Interviewer: What is the target, and where does the binder sit?

Designer: It is an OB-fold nucleic acid binding protein from Naumannella halotolerans, possibly a single domain of it. An 87-residue helical minibinder lies against its strands, neighbouring loops and a short helix. Every structure and outcome here reflects a computed view of the interface, with nothing measured in a lab.

Interviewer: The target sequence is: MVTGVITRLAEKRTDHDEPWAIMEITDETGAIDVLVFPLAHARTQWNGLASGARVQVFGNVSDRPDAVPEIAAKAVSSRLPEESEGRKDA

The starting binder is: SRAIRNKTMNRILNVLDQEGLSDEEVIAELNDILSVLGGEEAVLRELARKMSPAQKEKFIRIARLARKRGLANEEMLKALAAVERAQ

The two are predicted to dock like this:
């Protein structure tokens, strides 16, 4: 599990018009790329997940010895989901 | 792009190396990632070339099982043909 702030988010489409995404997550120690393939993308609540949002990412880290590490996300969620809170006293 | 393609191929290889996943979980993961990689023949030949013998063996077993169960997407069927040809 990795936490940090989204510093880049790129929305993408497959040839079958299914959405997926690549994001960069940054904390005080560095940045890591996160690949959100179509299934993980479809089960993620994207409300409030934009550049500047604090998130947690659950997934598999790449282990290539000569490359920058990256994560294949199984789940992405807001760490503090208060920005999606518009339901006070209707 | 070539960087995204390489990342996507590497993820496929990592799924093949991963232990503890059921065959159904592996099928679902591979379908998902292959839909991103795409079905272009040159790309799938490169994927097949990158696979170790053990990775090829596992991919062929999983893709054939997925095909038999009607679970393989278009890209997986194309990848299976490319990997079988590369043996």
């Amino acid at each position: 599990m990795v936490t940090g702030v989204i510093t880049r988010l790129a929305e993408k489409r497959t040839d079958h018009d299914e959405p997926w995404a690549i994001m960069e997550i940054t904390d005080e120690t560095g940045a890591i790329d996160v690949l959100v393939f179509p299934l993980a993308h479809a089960r993620t609540q994207w409300n409030g997940l934009a550049s500047g949002a604090r998130v947690q990412v659950f997934g598999n880290v790449s282990d290539r010895p000569d490359a920058v590490p990256e994560i294949a996300a199984k789940a992405v969620s807001s760490r503090l989901p208060e920005e999606s809170e518009g339901r006070k006293d209707a | 792009s070539r960087a995204i393609r390489n990342k996507t191929m590497n993820r496929i290889l990592n799924v093949l190396d991963q232990e503890g996943l059921s065959d159904e979980e592996v099928i679902a993961e591979l379908n998902d990632i292959l839909s991103v990689l795409g079905g272009e023949e040159a790309v799938l030949r490169e994927l097949a070339r990158k696979m170790s013998p053990a990775q090829k063996e596992k991919f062929i077993r999983i893709a054939r099982l997925a095909r038999k169960r009607g679970l393989a997407n278009e890209e997986m069927l194309k990848a299976l043909a490319a990997v079988e040809r590369a043996q």

Together, the binder replacements D32V, V36K and E75Y would impair recognition of the target. True?

Designer: True, predicted recognition is severely impaired. Originally, binder Asp32 hydrogen-bonds to the backbone of target Leu39, binder Val36 rests against target Trp20, Phe37 and Pro38, and binder Glu75 hydrogen-bonds to target His16. The variant cannot be placed reliably. Losing the backbone bond or putting lysine into a hydrophobic patch could each hurt, but their effects cannot be separated here.

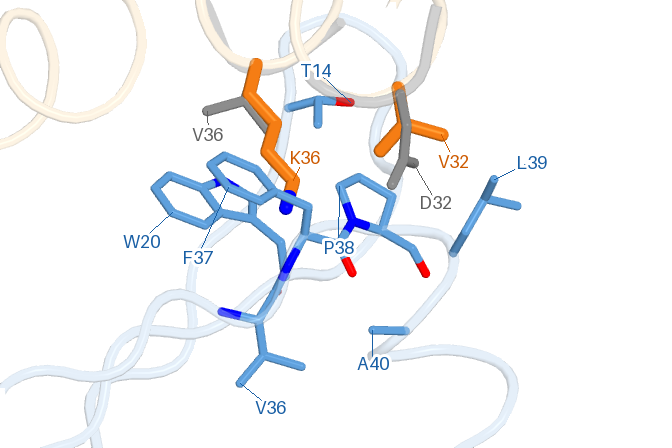
V36K and D32V are overlaid on the earlier pose near target Trp20, Phe37, Pro38 and Leu39, with old side chains gray, new ones orange and target residues blue. These views use one predicted model apiece and draw its polar contacts as dashes; the text counts only contacts that most of the models share.

Interviewer: What happens to binding in the A28E variant?

Designer: It is predicted to go up, making this the current lead. Ala28, on the binder's second helix, only grazes target Leu39. The longer glutamate lies against that leucine and forms a salt bridge with target Arg43, either of which may explain the gain.

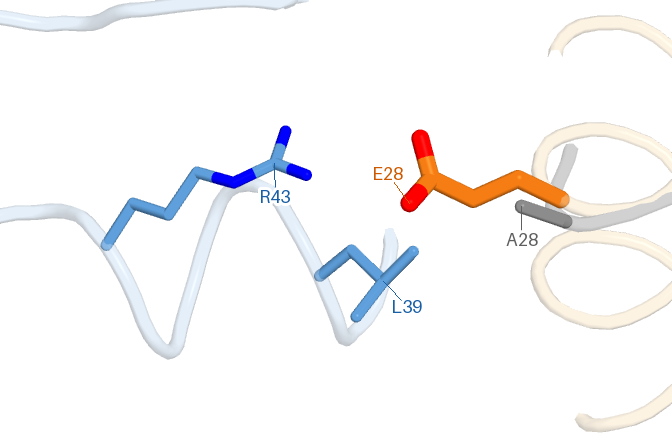
A28E is shown with target Leu39 and Arg43.

Interviewer: Any binding penalty from D32I?

Designer: Yes, a large predicted penalty, so Asp32 stays. The aspartate sits against target Phe37, Pro38 and Leu39 and bonds to the Leu39 backbone. Isoleucine's side chain cannot form that hydrogen bond, which may be why the variant finds no dependable position.

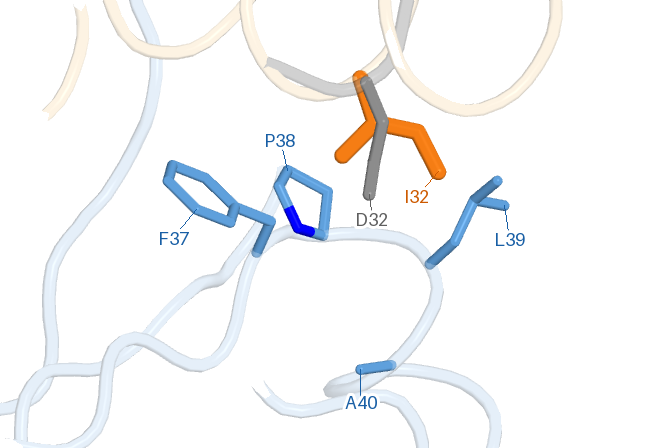
D32I is overlaid on the earlier pose beside target Phe37, Pro38, Leu39 and Ala40.

Interviewer: I need a binder at least as good as the current lead. Does Q55H clear that bar?

Designer: Yes, it is predicted to surpass it, and is carried forward with A28E. Gln55, on the binder's fourth helix, has no consistent target contact, and histidine only brushes target Arg64. However, binder Asp17 gains a salt bridge to that arginine, so the benefit may be indirect.

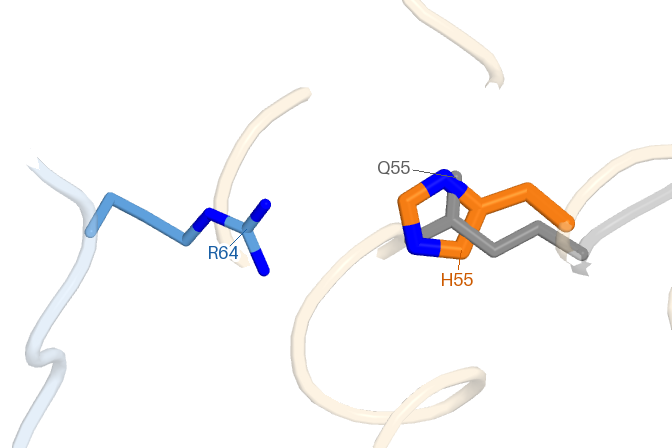
Q55H is shown with target Arg64.

Interviewer: True or false: the E75N variant binds less tightly than the current lead.

Designer: True in the prediction, so Glu75 remains. From the binder's fifth helix, glutamate hydrogen-bonds to His16 in a target loop. The neutral asparagine makes no lasting contact, perhaps because it is shorter and a weaker hydrogen-bond acceptor.

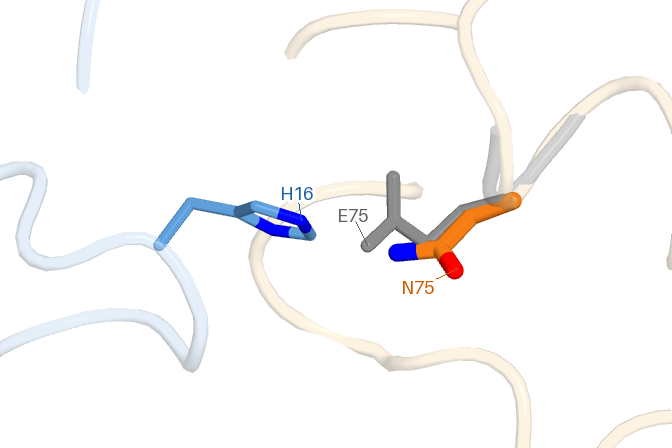
E75N is shown with target His16.

Interviewer: Would I regret ordering K7L, E28M and E29M together?

Designer: Probably; predicted binding gets much worse, and none is kept. Lys7, on the binder's first helix, forms salt bridges with target Asp33 and Glu70, whereas leucine merely leans on Glu70. Binder Glu28, modelled by now without its Arg43 bridge, touches target Leu39, as does methionine. Binder position 29 trades a glancing contact with target Lys74 for one with Asn60. The lost lysine bridges are a plausible cause, though the other replacements could contribute.

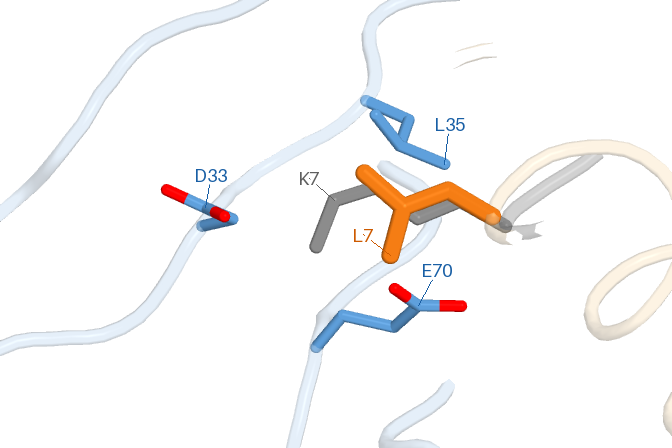
K7L is shown with target Asp33, Leu35 and Glu70.

Interviewer: Combining T8V, R11S and E74P would impair recognition. True?

Designer: Not true; recognition is predicted to improve, and all three join the current lead. Binder Val8 settles against target Phe37, which threonine only skims. Binder Ser11 keeps arginine's contact with Phe37 but gives up target Ala72 and Asn60, and binder Gln18 now hydrogen-bonds to Asn60. Binder Pro74 loses a faint contact with target His16. Better hydrophobic cover of Phe37 may help, but no single replacement can take the credit.

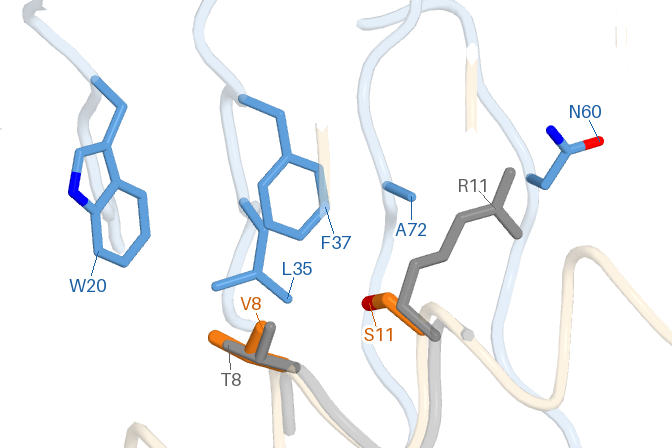
R11S and T8V are shown with target Trp20, Leu35, Phe37, Asn60 and Ala72.

Interviewer: What happens to binding with E75D?

Designer: It is expected to stay put, and Glu75 is retained. Aspartate still hydrogen-bonds to target His16, so the shorter carboxylate apparently reaches well enough. Binder Gln18 loses its bond to target Asn60 without evident cost.

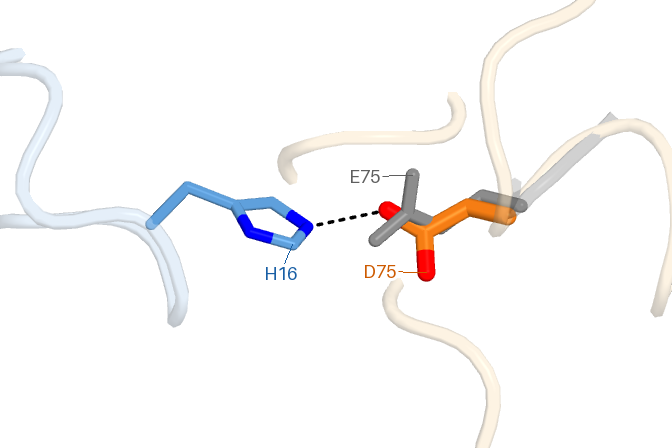
E75D is shown with target His16.

Interviewer: Is there a penalty for D32E?

Designer: Yes, computed binding is weaker, so it is set aside. Glutamate keeps the contacts with target Phe37, Pro38 and Leu39, including the backbone bond. Elsewhere, binder Lys7 loses its bridge to target Glu70 and binder Gln18 its bond to target Asn60, while binder Ser11 gains a bond to Glu70 and binder Glu75 rests against target His16. The extra methylene may nudge the interface out of register.

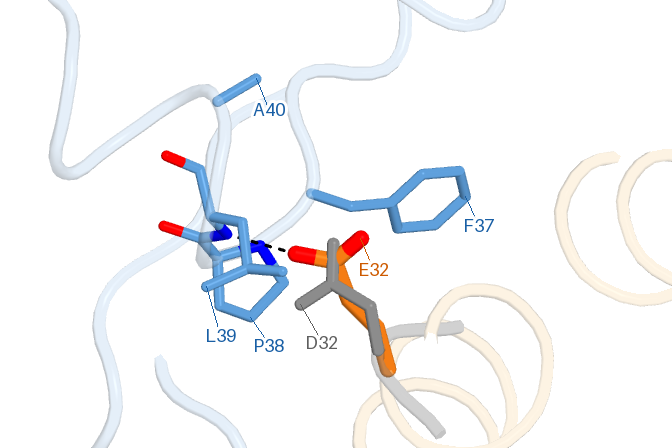
D32E is shown with target Phe37, Pro38, Leu39 and Ala40.

Interviewer: Does D32I, now made on this updated lead, at least match it?

Designer: No, it is predicted to fall far short and is dropped. Isoleucine touches target Leu39 but loses the backbone bond along with Phe37 and Pro38. Binder Glu28 also comes away from Leu39. A hydrophobic side chain seems unable to stand in for the polar anchor, despite its hydrophobic neighbours.

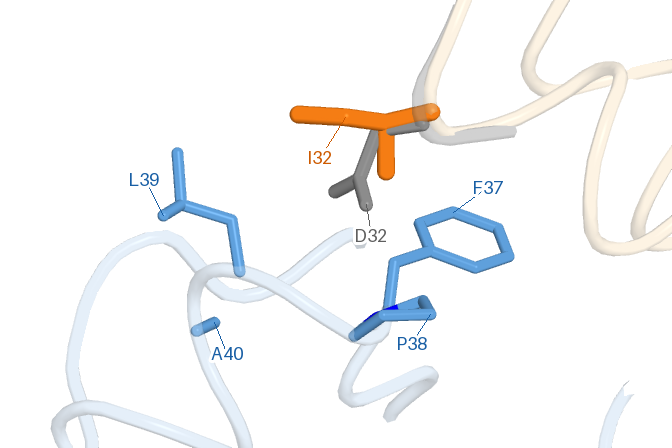
D32I is shown with target Phe37, Pro38, Leu39 and Ala40.

Interviewer: True or false: the K7Q variant binds less tightly.

Designer: False; modelled binding is roughly equal, and Lys7 stays. Glutamine replaces the salt bridges to target Asp33 and Glu70 with hydrogen bonds, though contact with target Leu35 and the binder's Gln18 bond both go. This acidic pair appears content with a neutral hydrogen-bond donor.

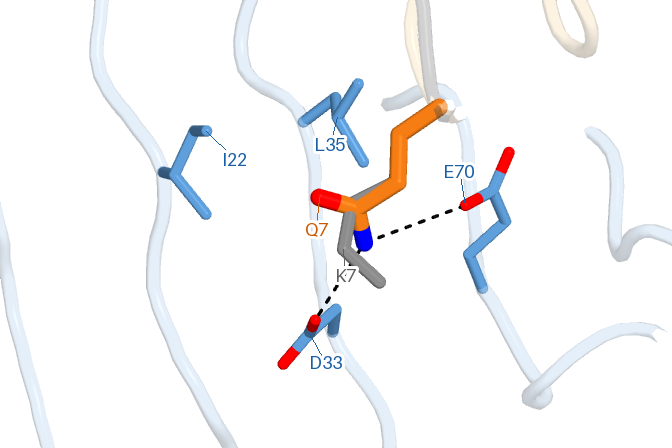
K7Q is shown with target Ile22, Asp33, Leu35 and Glu70.

Interviewer: Is L13F something I'd regret ordering?

Designer: Not really; predicted binding is unchanged, and the current lead keeps Leu13. On the binder's first helix, either residue lies against target Arg64. The ring finds no new partner, and the binder's Gln18 bond again disappears.

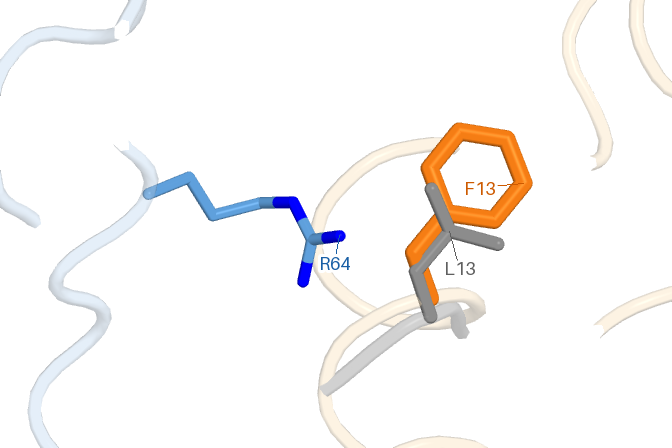
L13F is shown with target Arg64.

Interviewer: E75M would impair recognition. Is that true?

Designer: No, predicted recognition holds steady, and the current lead stands. Methionine rests against target His16 instead of hydrogen-bonding to it, and the binder's Gln18 bond is absent. Since aspartate is also tolerated and asparagine loses contact, touching His16 may matter more than how it is touched.

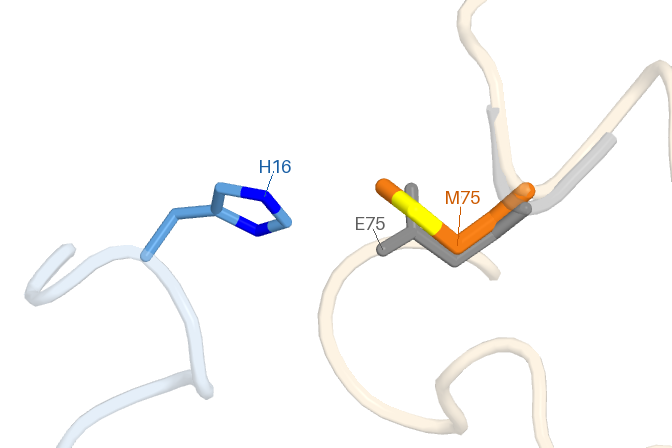
E75M is shown with target His16.

Interviewer: What does V36M do to binding?

Designer: Predicted binding drops sharply, so the binder keeps Val36. This compact residue on the second helix nestles among target Trp20, Phe37 and Pro38. With methionine, no trustworthy arrangement emerges. Both are hydrophobic, which suggests that the longer side chain does not fit.

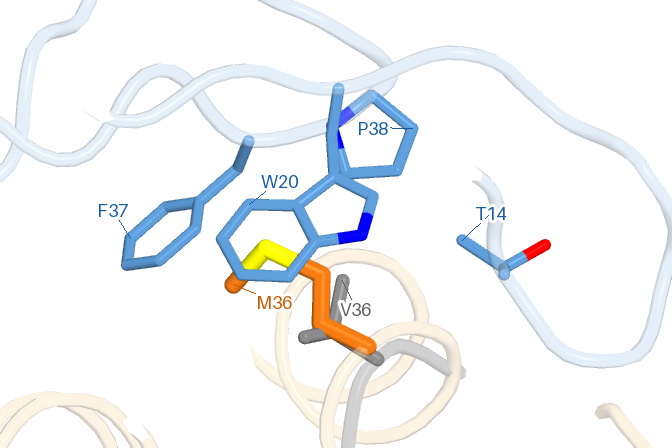
V36M is shown with target Thr14, Trp20, Phe37 and Pro38.

Interviewer: Any binding penalty from S11N?

Designer: None is predicted, and no bonus either, so Ser11 remains. Asparagine keeps the contact with target Phe37 and adds a hydrogen bond to target Glu70, while the binder's Gln18 bond is lost. An added hydrogen bond often brings little, because it replaces bonds to water.

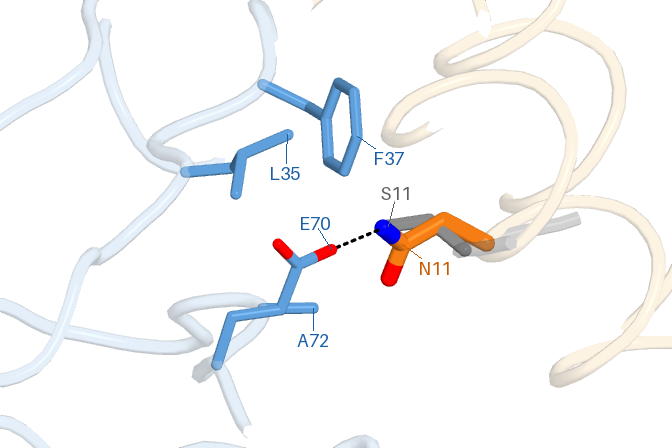
S11N is shown with target Leu35, Phe37, Glu70 and Ala72.

Interviewer: Is the S35G variant at least as good as the current lead?

Designer: Yes, it is predicted to match it, without displacing it. Ser35, on the binder's second helix, only skims target Thr14, Glu18 and Pro38, and glycine just grazes Thr14. There seems to be little interaction to lose.

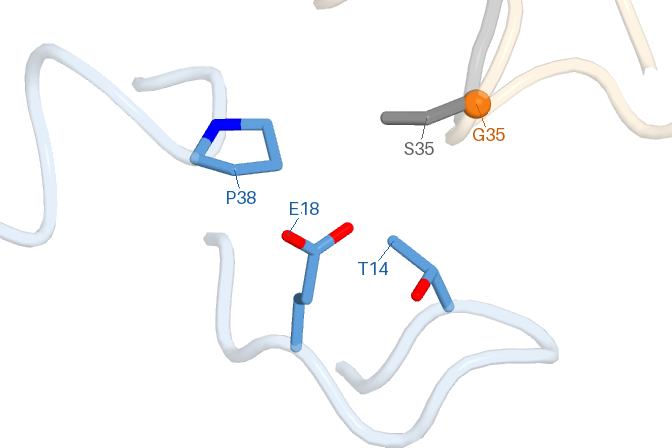
S35G is shown with target Thr14, Glu18 and Pro38.

Interviewer: True or false: I33F loosens binding.

Designer: False; computed binding is about equal, and Ile33 stays. On the binder's second helix, isoleucine contacts target Phe37, and phenylalanine reaches target Ala72 as well. There appears to be room for a ring here, but no reward for it.

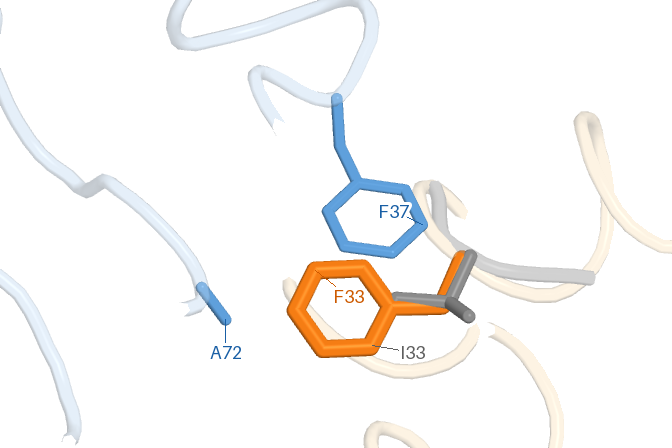
I33F is shown with target Phe37 and Ala72.

Interviewer: Would I regret ordering D32Y?

Designer: Probably; binding is predicted to be far worse, so Asp32 is kept. Tyrosine touches target Pro38 and Leu39 but loses Phe37 and the backbone bond, and the binder's Gln18 bond goes too. Binder Ser35 gains a hydrogen bond to target Glu18, and binder Glu75 settles against target His16, but these apparently cannot compensate.

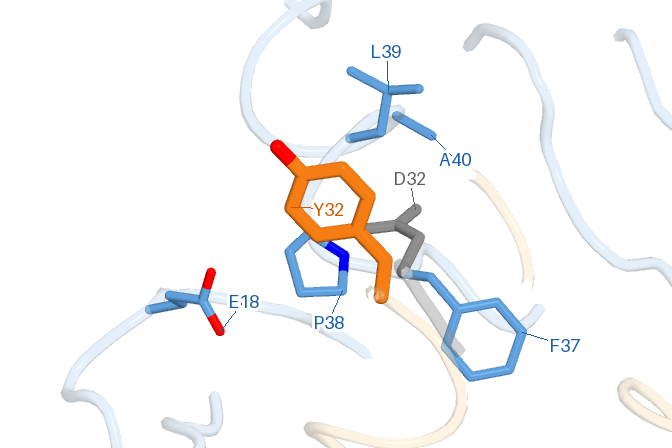
D32Y is shown with target Glu18, Phe37, Pro38, Leu39 and Ala40.

Interviewer: Which design comes out best overall?

Designer: The one carrying T8V, R11S, A28E, Q55H and E74P. It is predicted to bind far better than the starting binder, with a confidently modelled interface.

Its sequence is: SRAIRNKVMNSILNVLDQEGLSDEEVIEELNDILSVLGGEEAVLRELARKMSPAHKEKFIRIARLARKRGLANPEMLKALAAVERAQ

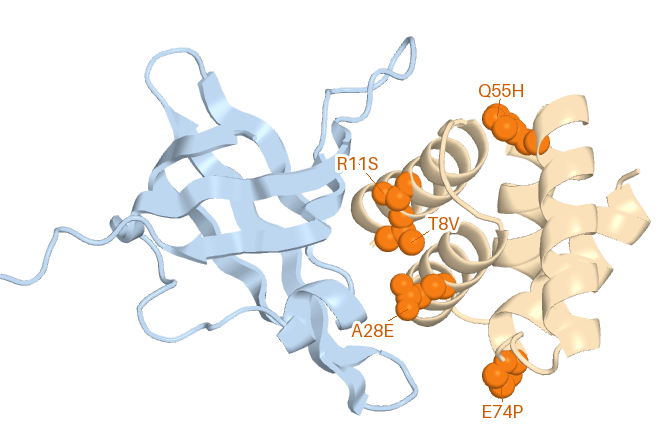
The whole final complex is shown with the target pale blue, the binder pale orange and side chains that differ from the start as orange spheres.

Interviewer: So what does this target want from a binder?

Designer: The predictions most strongly favor aspartate at binder position 32, bonded to the backbone of target Leu39, and a compact valine at 36, against target Trp20, Phe37 and Pro38. Around them, the favored design covers Phe37 with binder Val8, a small polar residue at 11 and a hydrophobic one at 33.

They also favor lysine or glutamine at binder position 7 for target Asp33 and Glu70, glutamate at 28 beside target Leu39, histidine at 55 near target Arg64, and a side chain at 75 that stays in touch with target His16. Binder positions 13 and 35 tolerate the replacements tried, and the Gln18 bond looks dispensable.

They argue against hydrophobic or longer side chains at binder position 32, long ones at 36, asparagine at 75 and, less certainly, a nonpolar residue at 7.